Swapping residues in a minibinder against a Bacteroidota acetyltransferase

Target acetyltransferase, possibly one domain of the full protein: MGINSRSVINQLILVNMHTSIINTGRMFVIREEGLESYLAYRIRGQELDLYSAYVPEVHRGRGYASQLILHGIHFAVLHGFRVKANCPAAEAYIRRNPEWHYTLAVAENA

Starting binder, 68 residues: MSAIERFFARFLERLESGKLTSPEEFREAFKEFRKVVREHAKSPEEQALAFRYLEIMSAAARAFMRSQ

The two are predicted to dock like this:
């Protein structure tokens, strides 16, 4: 009965929250406990290039890099960008989450 | 109901009734949602709603993939 029961659906709605992610126009940012984690991006035509991620050491293990990368992917989906995963965290996230492979830009030799 | 809200309600019905049974069906839902959002999400409020709905759809897809 995996994810198909009404109880599971309600739980997904209730717990789909809430690290607040701010878009500065150049990066997606999590601000927590006076520190910043970020994913830097740039838009080149119809490509969203996710090129640098940083999480302070004291915040590692909280899933912030994954949250930032997923936020960037959602941004690309809603605005019609294709994604370039040009940092190790974004590459690893995409590799672990194949439902997003269709969003990737055409690969070039890197 | 807006087109975005109608789409999301149908997505939830499909999820609840077990009609989303493969990764491909989730990917197709994401593609169709983008089309609806592009055509109908005009205001900042509608765009924010669309973002929230996509987050829930994404969480459902992740839960499905982990249950395989």
């Amino acid at each position: 009965m995996g994810i198909n029961s009404r109880s599971v659906i309600n739980q997904l709605i209730l717990v789909n929250m809430h690290t607040s992610i701010i878009n500065t126009g150049r990066m997606f940012v999590i601000r927590e406990e006076g520190l910043e984690s970020y994913l830097a991006y740039r838009i080149r035509g119809q490509e969203l290039d996710l090129y640098s991620a940083y999480v302070p050491e004291v915040h590692r293990g909280r899933g912030y890099a994954s949250q930032l990368i997923l936020h960037g992917i959602h941004f690309a989906v809603l605005h019609g960008f294709r994604v370039k995963a040009n940092c190790p965290a974004a590459e690893a996230y995409i590799r672990r989450n194949p439902e997003w492979h269709y969003t990737l830009a055409v690969a070039e030799n890197a | 109901m807006s087109a975005i809200e109608r789409f999301f309600a149908r997505f939830l019905e499909r999820l609840e009734s077990g009609k989303l049974t493969s990764p491909e069906e989730f990917r197709e839902a994401f593609k169709e949602f983008r089309k609806v959002v592009r055509e109908h999400a005009k205001s900042p409020e509608e765009q924010a709603l669309a973002f929230r709905y996509l987050e829930i759809m994404s969480a459902a897809a992740r839960a499905f993939m982990r249950s395989q």

The site centres on a target helix bearing His71, His74, Phe75, Val77 and Leu78, with Trp100 and Tyr102 nearby. The binder's second and third helices cover this surface, while its first helix meets target Ile3, Arg6 and Ile9. All structures and binding changes here are computed predictions, with nothing measured in the lab.

1. Problem: True or false: p.Leu12Ile + p.Ala59Trp weakens the starting design's predicted binding. Solution: True, it becomes far weaker. Binder Leu12, in helix 1, only grazes target Ile9, and binder Ala59, in helix 3, grazes target Leu12 and Asn16. After the swaps, the binder cannot be placed reliably. Tryptophan may be too bulky here, but neither swap is tested alone. The start remains the running best.

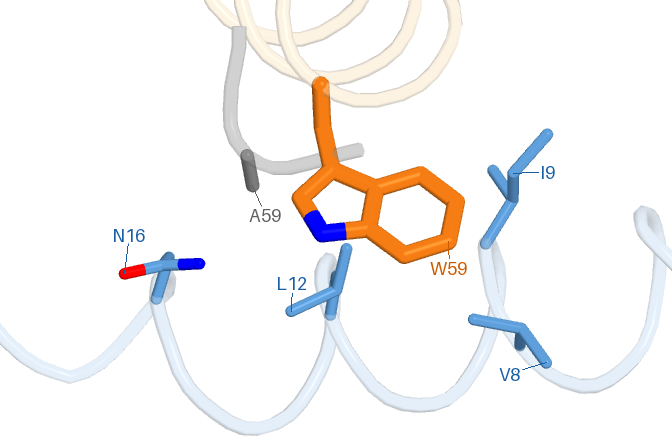
The p.Ala59Trp swap, with the old side chain gray, the new one orange, and target Val8, Ile9, Leu12 and Asn16 blue. These views use one predicted model apiece and draw its polar contacts as dashes; the discussion ignores those that don't recur across predictions.

2. Problem: Say what p.Pro23Arg does to the modelled interaction. Solution: It loosens it greatly. Pro23, in binder helix 2, has no lasting target contact. Arginine reaches target Pro98, while binder Phe33 loses target Leu78. A peripheral contact may be poor compensation for a central hydrophobic one, and proline may also help start the helix. The swap is dropped.

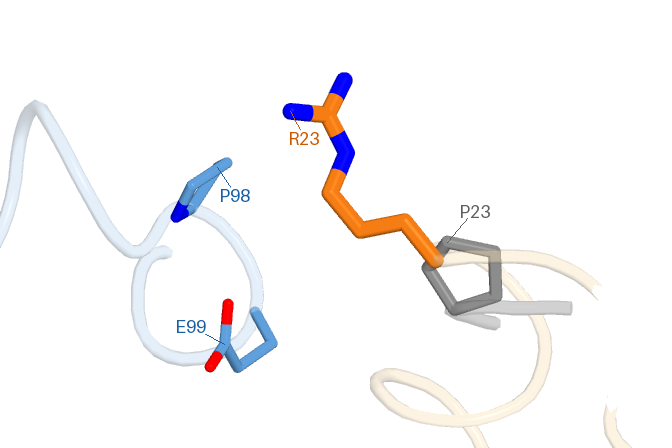
The p.Pro23Arg swap with target Pro98 and Glu99.

3. Problem: Please say whether p.Phe64Val loses or gains affinity relative to the running best. Solution: It gains predicted affinity. Both side chains, in binder helix 3, only brush target Ile3. The binder shifts, and its Glu16 stops resting against target Arg6. A smaller side chain may let the helices settle differently, but the contacts do not explain the gain. This variant becomes the running best.

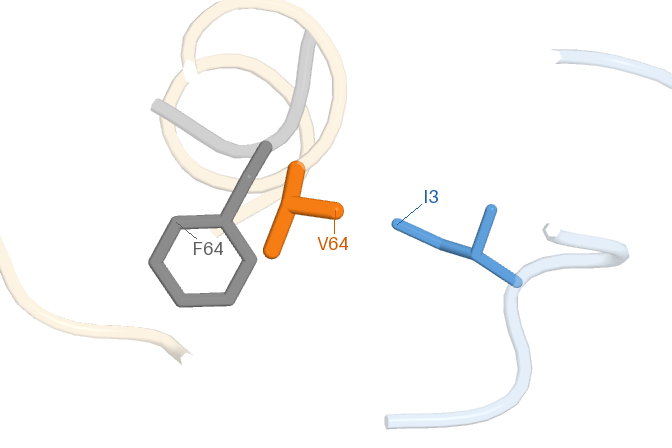
The p.Phe64Val swap with target Ile3.

4. Problem: Describe how the p.Glu55Asp variant binds compared with the running best. Solution: It is predicted to bind far more weakly. Glu55, in binder helix 3, lies against target His74. Aspartate hydrogen-bonds to target His18 and His74 and touches Asn16. Binder Ala50 gains target Leu78, but binder Phe30, Leu54 and Ser58 lose packing against target Glu99, Val77 and His74, respectively. The shorter acid may form its bonds at the expense of the surrounding fit. Glu55 stays.

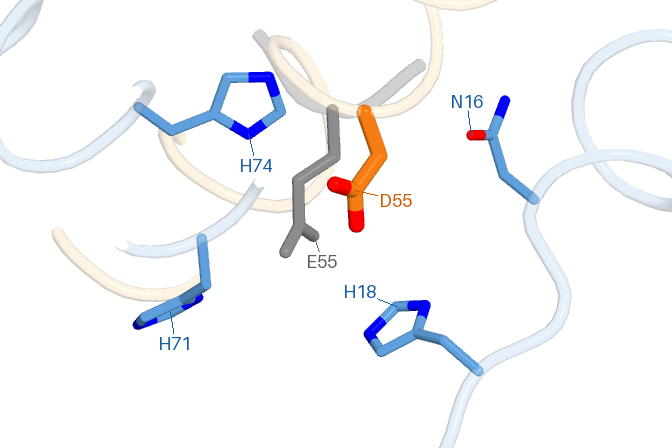
The p.Glu55Asp swap with target Asn16, His18, His71 and His74.

5. Problem: Classify binding after p.Arg34Leu as increased, decreased or unchanged. Solution: Sharply decreased, in the prediction. Arg34, in binder helix 2, lies along target Val77, Leu78 and His79 and hydrogen-bonds to the Leu78 backbone. Leucine still touches the first two but cannot form that bond. The binder shifts: its Phe30 trades target Glu99 and Trp100 for Thr103, and its Lys31 loses target Tyr102. Backbone carbonyls at the end of the target helix may favor a polar partner. Arg34 stays.

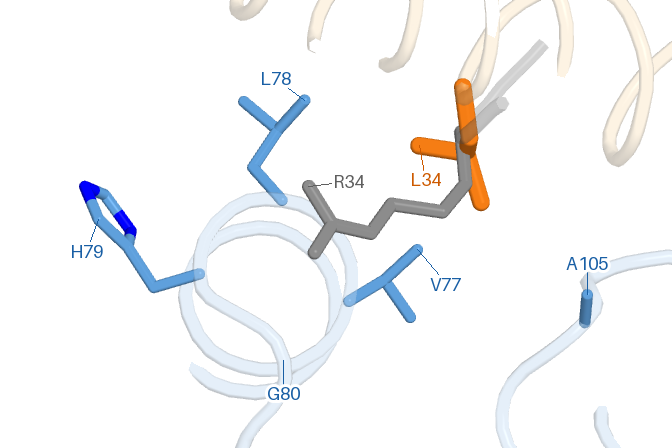
The p.Arg34Leu swap with target Val77, Leu78, His79, Gly80 and Ala105.

6. Problem: Could p.Ala61Leu + p.Arg66Thr cost the binder some of its grip? Solution: No, the predicted grip tightens. Neither helix 3 position has a steady target contact beforehand. Leu61 now reaches target Glu99 and Trp100, while Thr66 remains unengaged. Binder Leu15 and Glu16 gain target Ile3 and Ile9, respectively, as binder Phe30 loses target Glu99 and binder Arg34 loses target Val77. Leucine's larger nonpolar surface is a plausible cause, though the swaps are not separated. Both are carried forward.

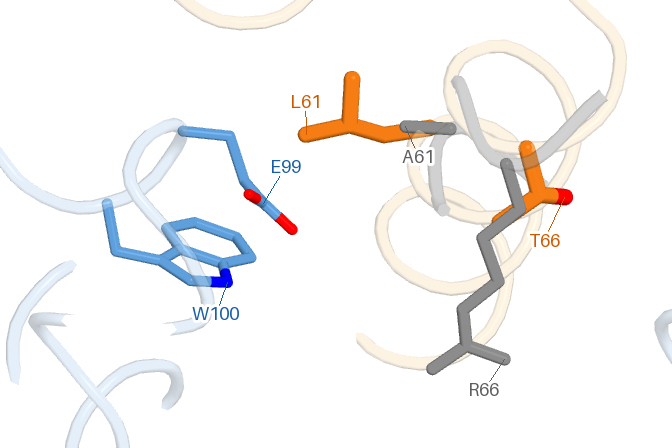
The p.Ala61Leu + p.Arg66Thr swaps with target Glu99 and Trp100.

7. Problem: True or false: p.Glu55Pro + p.Met65Gln makes a weaker binder. Solution: True, predicted binding is much weaker. In binder helix 3, Pro55 still touches target His74, but Gln65 only skims target Glu99, against which methionine rests. Binder Phe51 loses target His74, and binder Leu61 loses target Trp100. Proline lacks the backbone hydrogen needed for helical bonding and may distort the helix, though either swap could contribute. Neither is kept.

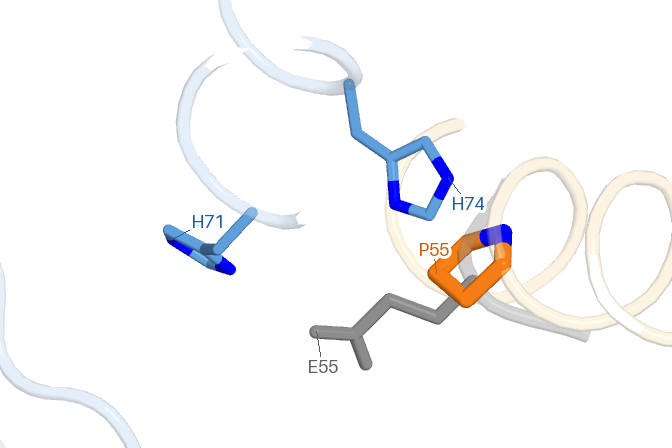
The p.Glu55Pro swap with target His71 and His74.

8. Problem: Say what p.Leu15Ala + p.Phe30Tyr does to the interaction. Solution: It severely loosens the modelled interaction. Binder Leu15, in helix 1, covers target Ile3 and Ile9, and binder Phe30, in helix 2, meets target Val77 and Trp100. The variant has no dependable placement. Alanine removes nonpolar surface, and tyrosine may bury an unpaired hydroxyl; either could be responsible. Both are discarded.

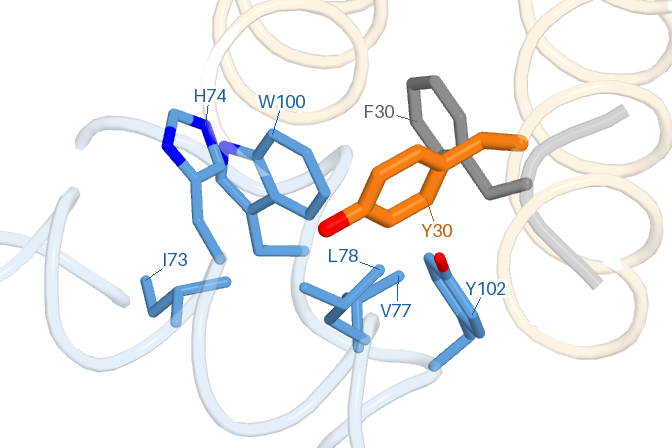
The p.Phe30Tyr swap, overlaid on the earlier design's pose, with target Ile73, His74, Val77, Leu78, Trp100 and Tyr102.

9. Problem: Please say whether p.Leu54Met loses or gains affinity. Solution: Neither; predicted affinity is about the same. Methionine, in binder helix 3, meets target His74, Val77 and Leu78 just as leucine does. Binder Arg62 gains a hydrogen bond to target Tyr93, while binder Val37 loses target Leu78. The patch seems to accept either similarly sized hydrophobic side chain. The running best keeps Leu54.

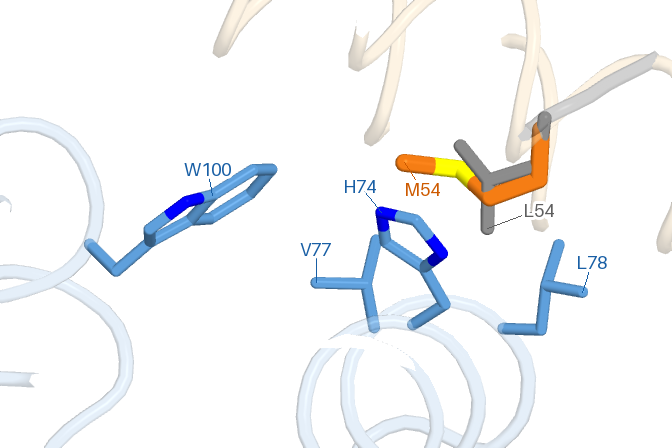
The p.Leu54Met swap with target His74, Val77, Leu78 and Trp100.

10. Problem: Describe how the p.Arg34Thr variant binds compared with the running best. Solution: It is expected to bind about as well. Binder Arg34 now lies against target Leu78, His79 and Gly80; threonine instead hydrogen-bonds to the target Val77 backbone. Binder Phe30 gains target Tyr102, while binder Phe33 and Leu61 lose target Leu78 and Trp100, respectively. Unlike leucine in step 5, threonine offers the helix end a hydrogen-bond donor, which may explain why it is tolerated. Arg34 is retained.

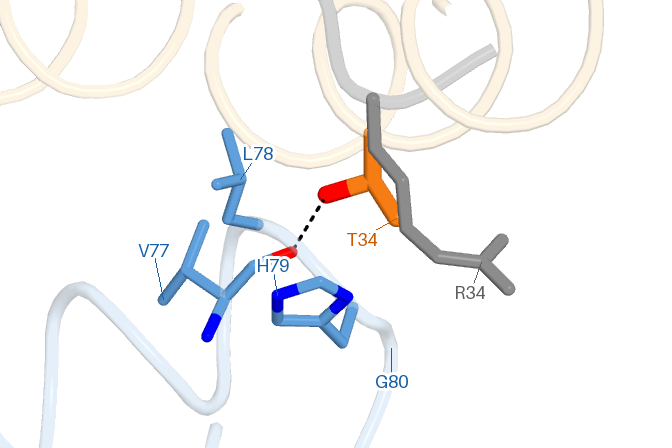
The p.Arg34Thr swap with target Val77, Leu78, His79 and Gly80.

11. Problem: Classify binding after p.Glu55Pro alone as increased, decreased or unchanged. Solution: Predicted binding is greatly decreased. Proline keeps glutamate's contact with target His74, and binder Ala50 gains target Leu78, but binder Phe51 again loses target His74. Proline thus suffices for a loss like that in step 7, probably by disturbing helix 3. It is dropped.

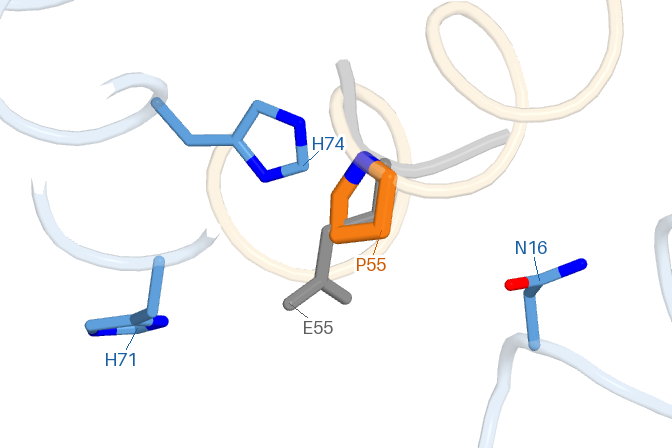
The p.Glu55Pro swap with target Asn16, His71 and His74.

12. Problem: Could p.Phe33Leu + p.Met65Phe cost the binder some grip? Solution: Yes, the computed grip loosens. In binder helix 2, Leu33 preserves the contact with target Leu78, but in helix 3, Phe65 gives up methionine's contact with target Glu99. Binder Leu15, Glu16 and Leu61 lose target Ile3, Ile9 and Trp100, respectively. A rigid ring may fit less well than flexible methionine, though the smaller residue at 33 may also matter. Neither swap is kept.

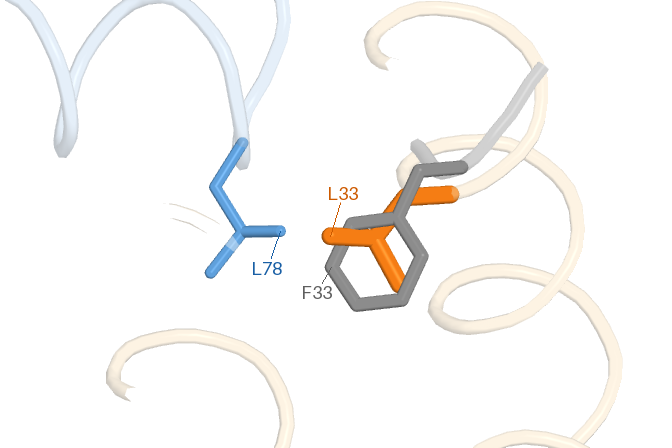
The p.Phe33Leu swap with target Leu78.

13. Problem: True or false: p.Glu55Ala + p.Leu61Val weakens binding. Solution: True, and the predicted loss is large. Both helix 3 side chains shrink. Ala55 only grazes target Asn16 and His74, losing glutamate's firmer contact with the latter, and Val61 no longer holds target Glu99 or Trp100. Binder Leu15 loses target Ile3 and Ile9, and binder Arg34 loses target His79. Reach may matter at either swapped position. The running best is unchanged.

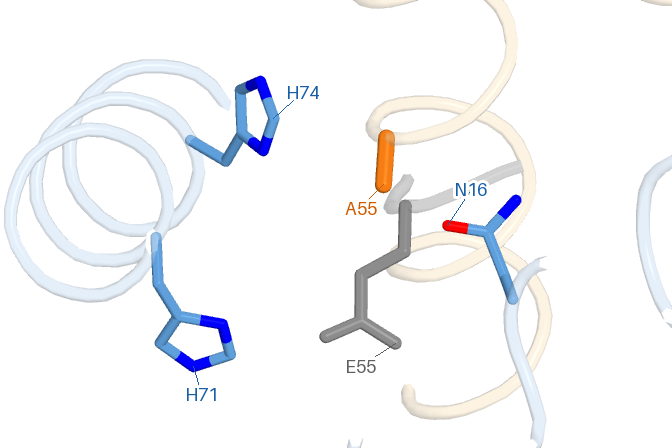
The p.Glu55Ala swap with target Asn16, His71 and His74.

14. Problem: Say what p.Gln47Phe does to the interaction. Solution: Nothing notable; the modelled interaction holds. Gln47, in binder helix 3, has no regular target partner, and phenylalanine merely brushes target Leu78. Binder Leu61 loses target Trp100. The ring is probably too peripheral to bury much surface, and it is not adopted.

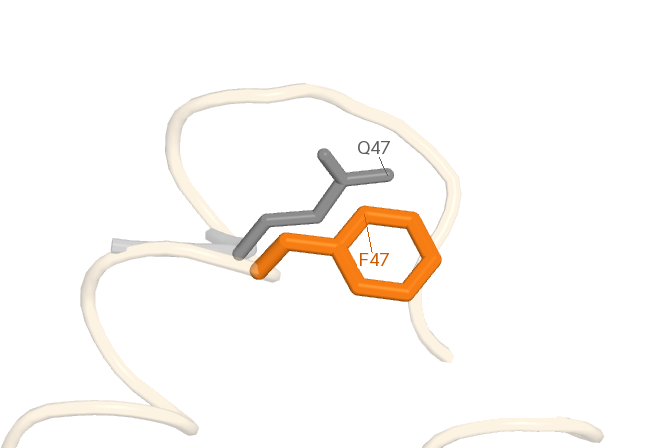
The p.Gln47Phe swap, with no target residue near enough to draw.

15. Problem: Please say whether p.Phe30Leu + p.Arg52Tyr loses or gains affinity. Solution: It loses a great deal of predicted affinity. Binder Phe30 sits against target Val77 and Trp100, whereas binder Arg52, in helix 3, has no steady target contact. The variant's position on the target is too uncertain to assign contacts. Together with step 8, this suggests that Phe30 matters, but both steps include a second swap. The pair is discarded.

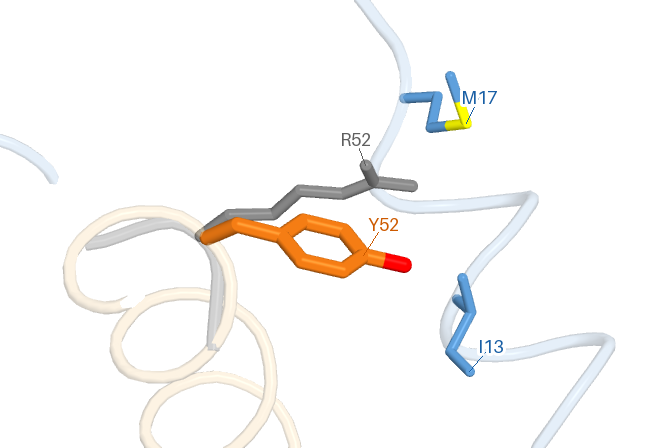
The p.Arg52Tyr swap, overlaid on the earlier design's pose, with target Ile13 and Met17.

16. Problem: Describe how p.Leu54Met + p.Ser58Thr binds compared with the running best. Solution: It is predicted to bind more tightly. In binder helix 3, Met54 keeps target His74, Val77 and Leu78. Thr58 retains serine's hydrogen bond to target His74 and contact with Trp100, though not its packing against His74. The binder shifts, and its Arg62 gains a hydrogen bond to target Tyr93 and a salt bridge with target Glu99. Binder Leu15 and Glu16 lose target Ile9, and binder Leu61 loses target Trp100. Since Met54 alone changes little in step 9, threonine appears decisive, alone or with methionine; its extra methyl may reseat the helix. Both swaps are carried forward.

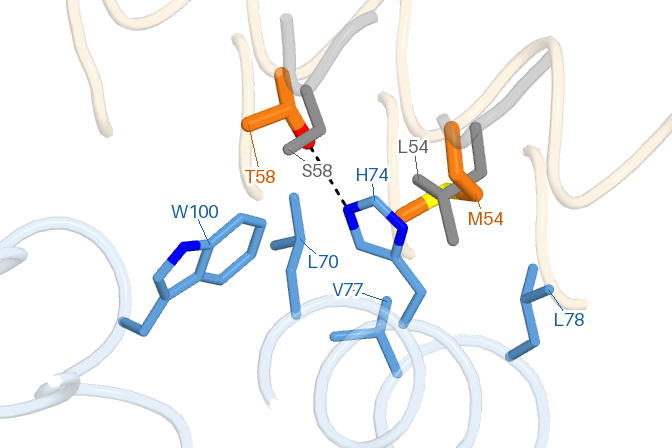
The p.Leu54Met + p.Ser58Thr swaps with target Leu70, His74, Val77, Leu78 and Trp100.

17. Problem: Classify binding after p.Arg27Met + p.Met65Arg as increased, decreased or unchanged. Solution: Strongly decreased, as computed. In binder helix 2, Met27 keeps arginine's contact with target Tyr102. In helix 3, Arg65 replaces packing against target Glu99 with a salt bridge. Binder Leu15 and Glu16 regain target Ile9, and Glu16 forms a salt bridge with target Arg6, but binder Phe30 and Ile56 lose target Val77 and Leu12, respectively. The new charge pairs may not repay the lost hydrophobic packing. Neither swap is isolated, and neither is kept.

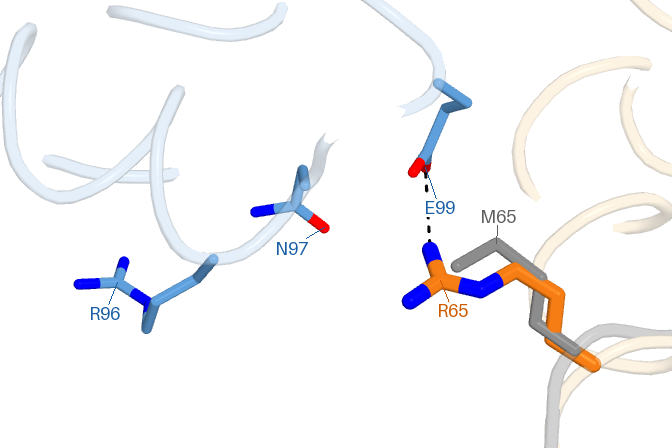
The p.Met65Arg swap, with the old binder overlaid on the new pose, beside target Arg96, Asn97 and Glu99.

The overall best comes from step 16 and carries p.Leu54Met + p.Ser58Thr + p.Ala61Leu + p.Phe64Val + p.Arg66Thr. It is predicted to bind far better than the start, with a confidently modelled interface.

Final binder: MSAIERFFARFLERLESGKLTSPEEFREAFKEFRKVVREHAKSPEEQALAFRYMEIMTAALRAVMTSQ

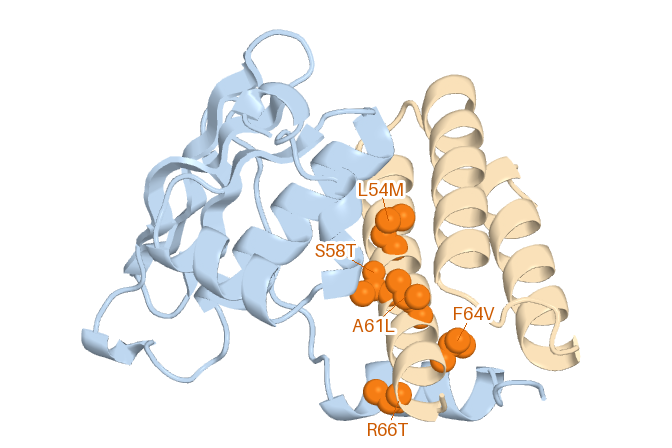
The final complex, with the target pale blue, the binder pale orange, and side chains that differ from the start as orange spheres.

The predictions favor a hydrophobic core around target His74, Val77, Leu78 and Trp100, supplied by binder Phe30, Phe33, Val37, Phe51 and methionine or leucine at 54. Beside it, they favor glutamate at binder position 55, threonine at 58 bonding to target His74, and a hydrogen-bond donor such as arginine or threonine at 34. At the edges, binder Leu61, Arg62 and Met65 surround target Glu99, binder Arg27 meets target Tyr102, and helix 1 covers the target's N-terminal segment. Valine is preferred to phenylalanine at binder position 64.

The predictions argue against proline or aspartate at binder position 55, leucine at 34 and arginine at 23. Paired swaps also suggest caution about replacing binder Phe30 or putting a bulky residue at 59. Extra hydrogen bonds and salt bridges bring no assured gain in predicted binding when the central packing suffers.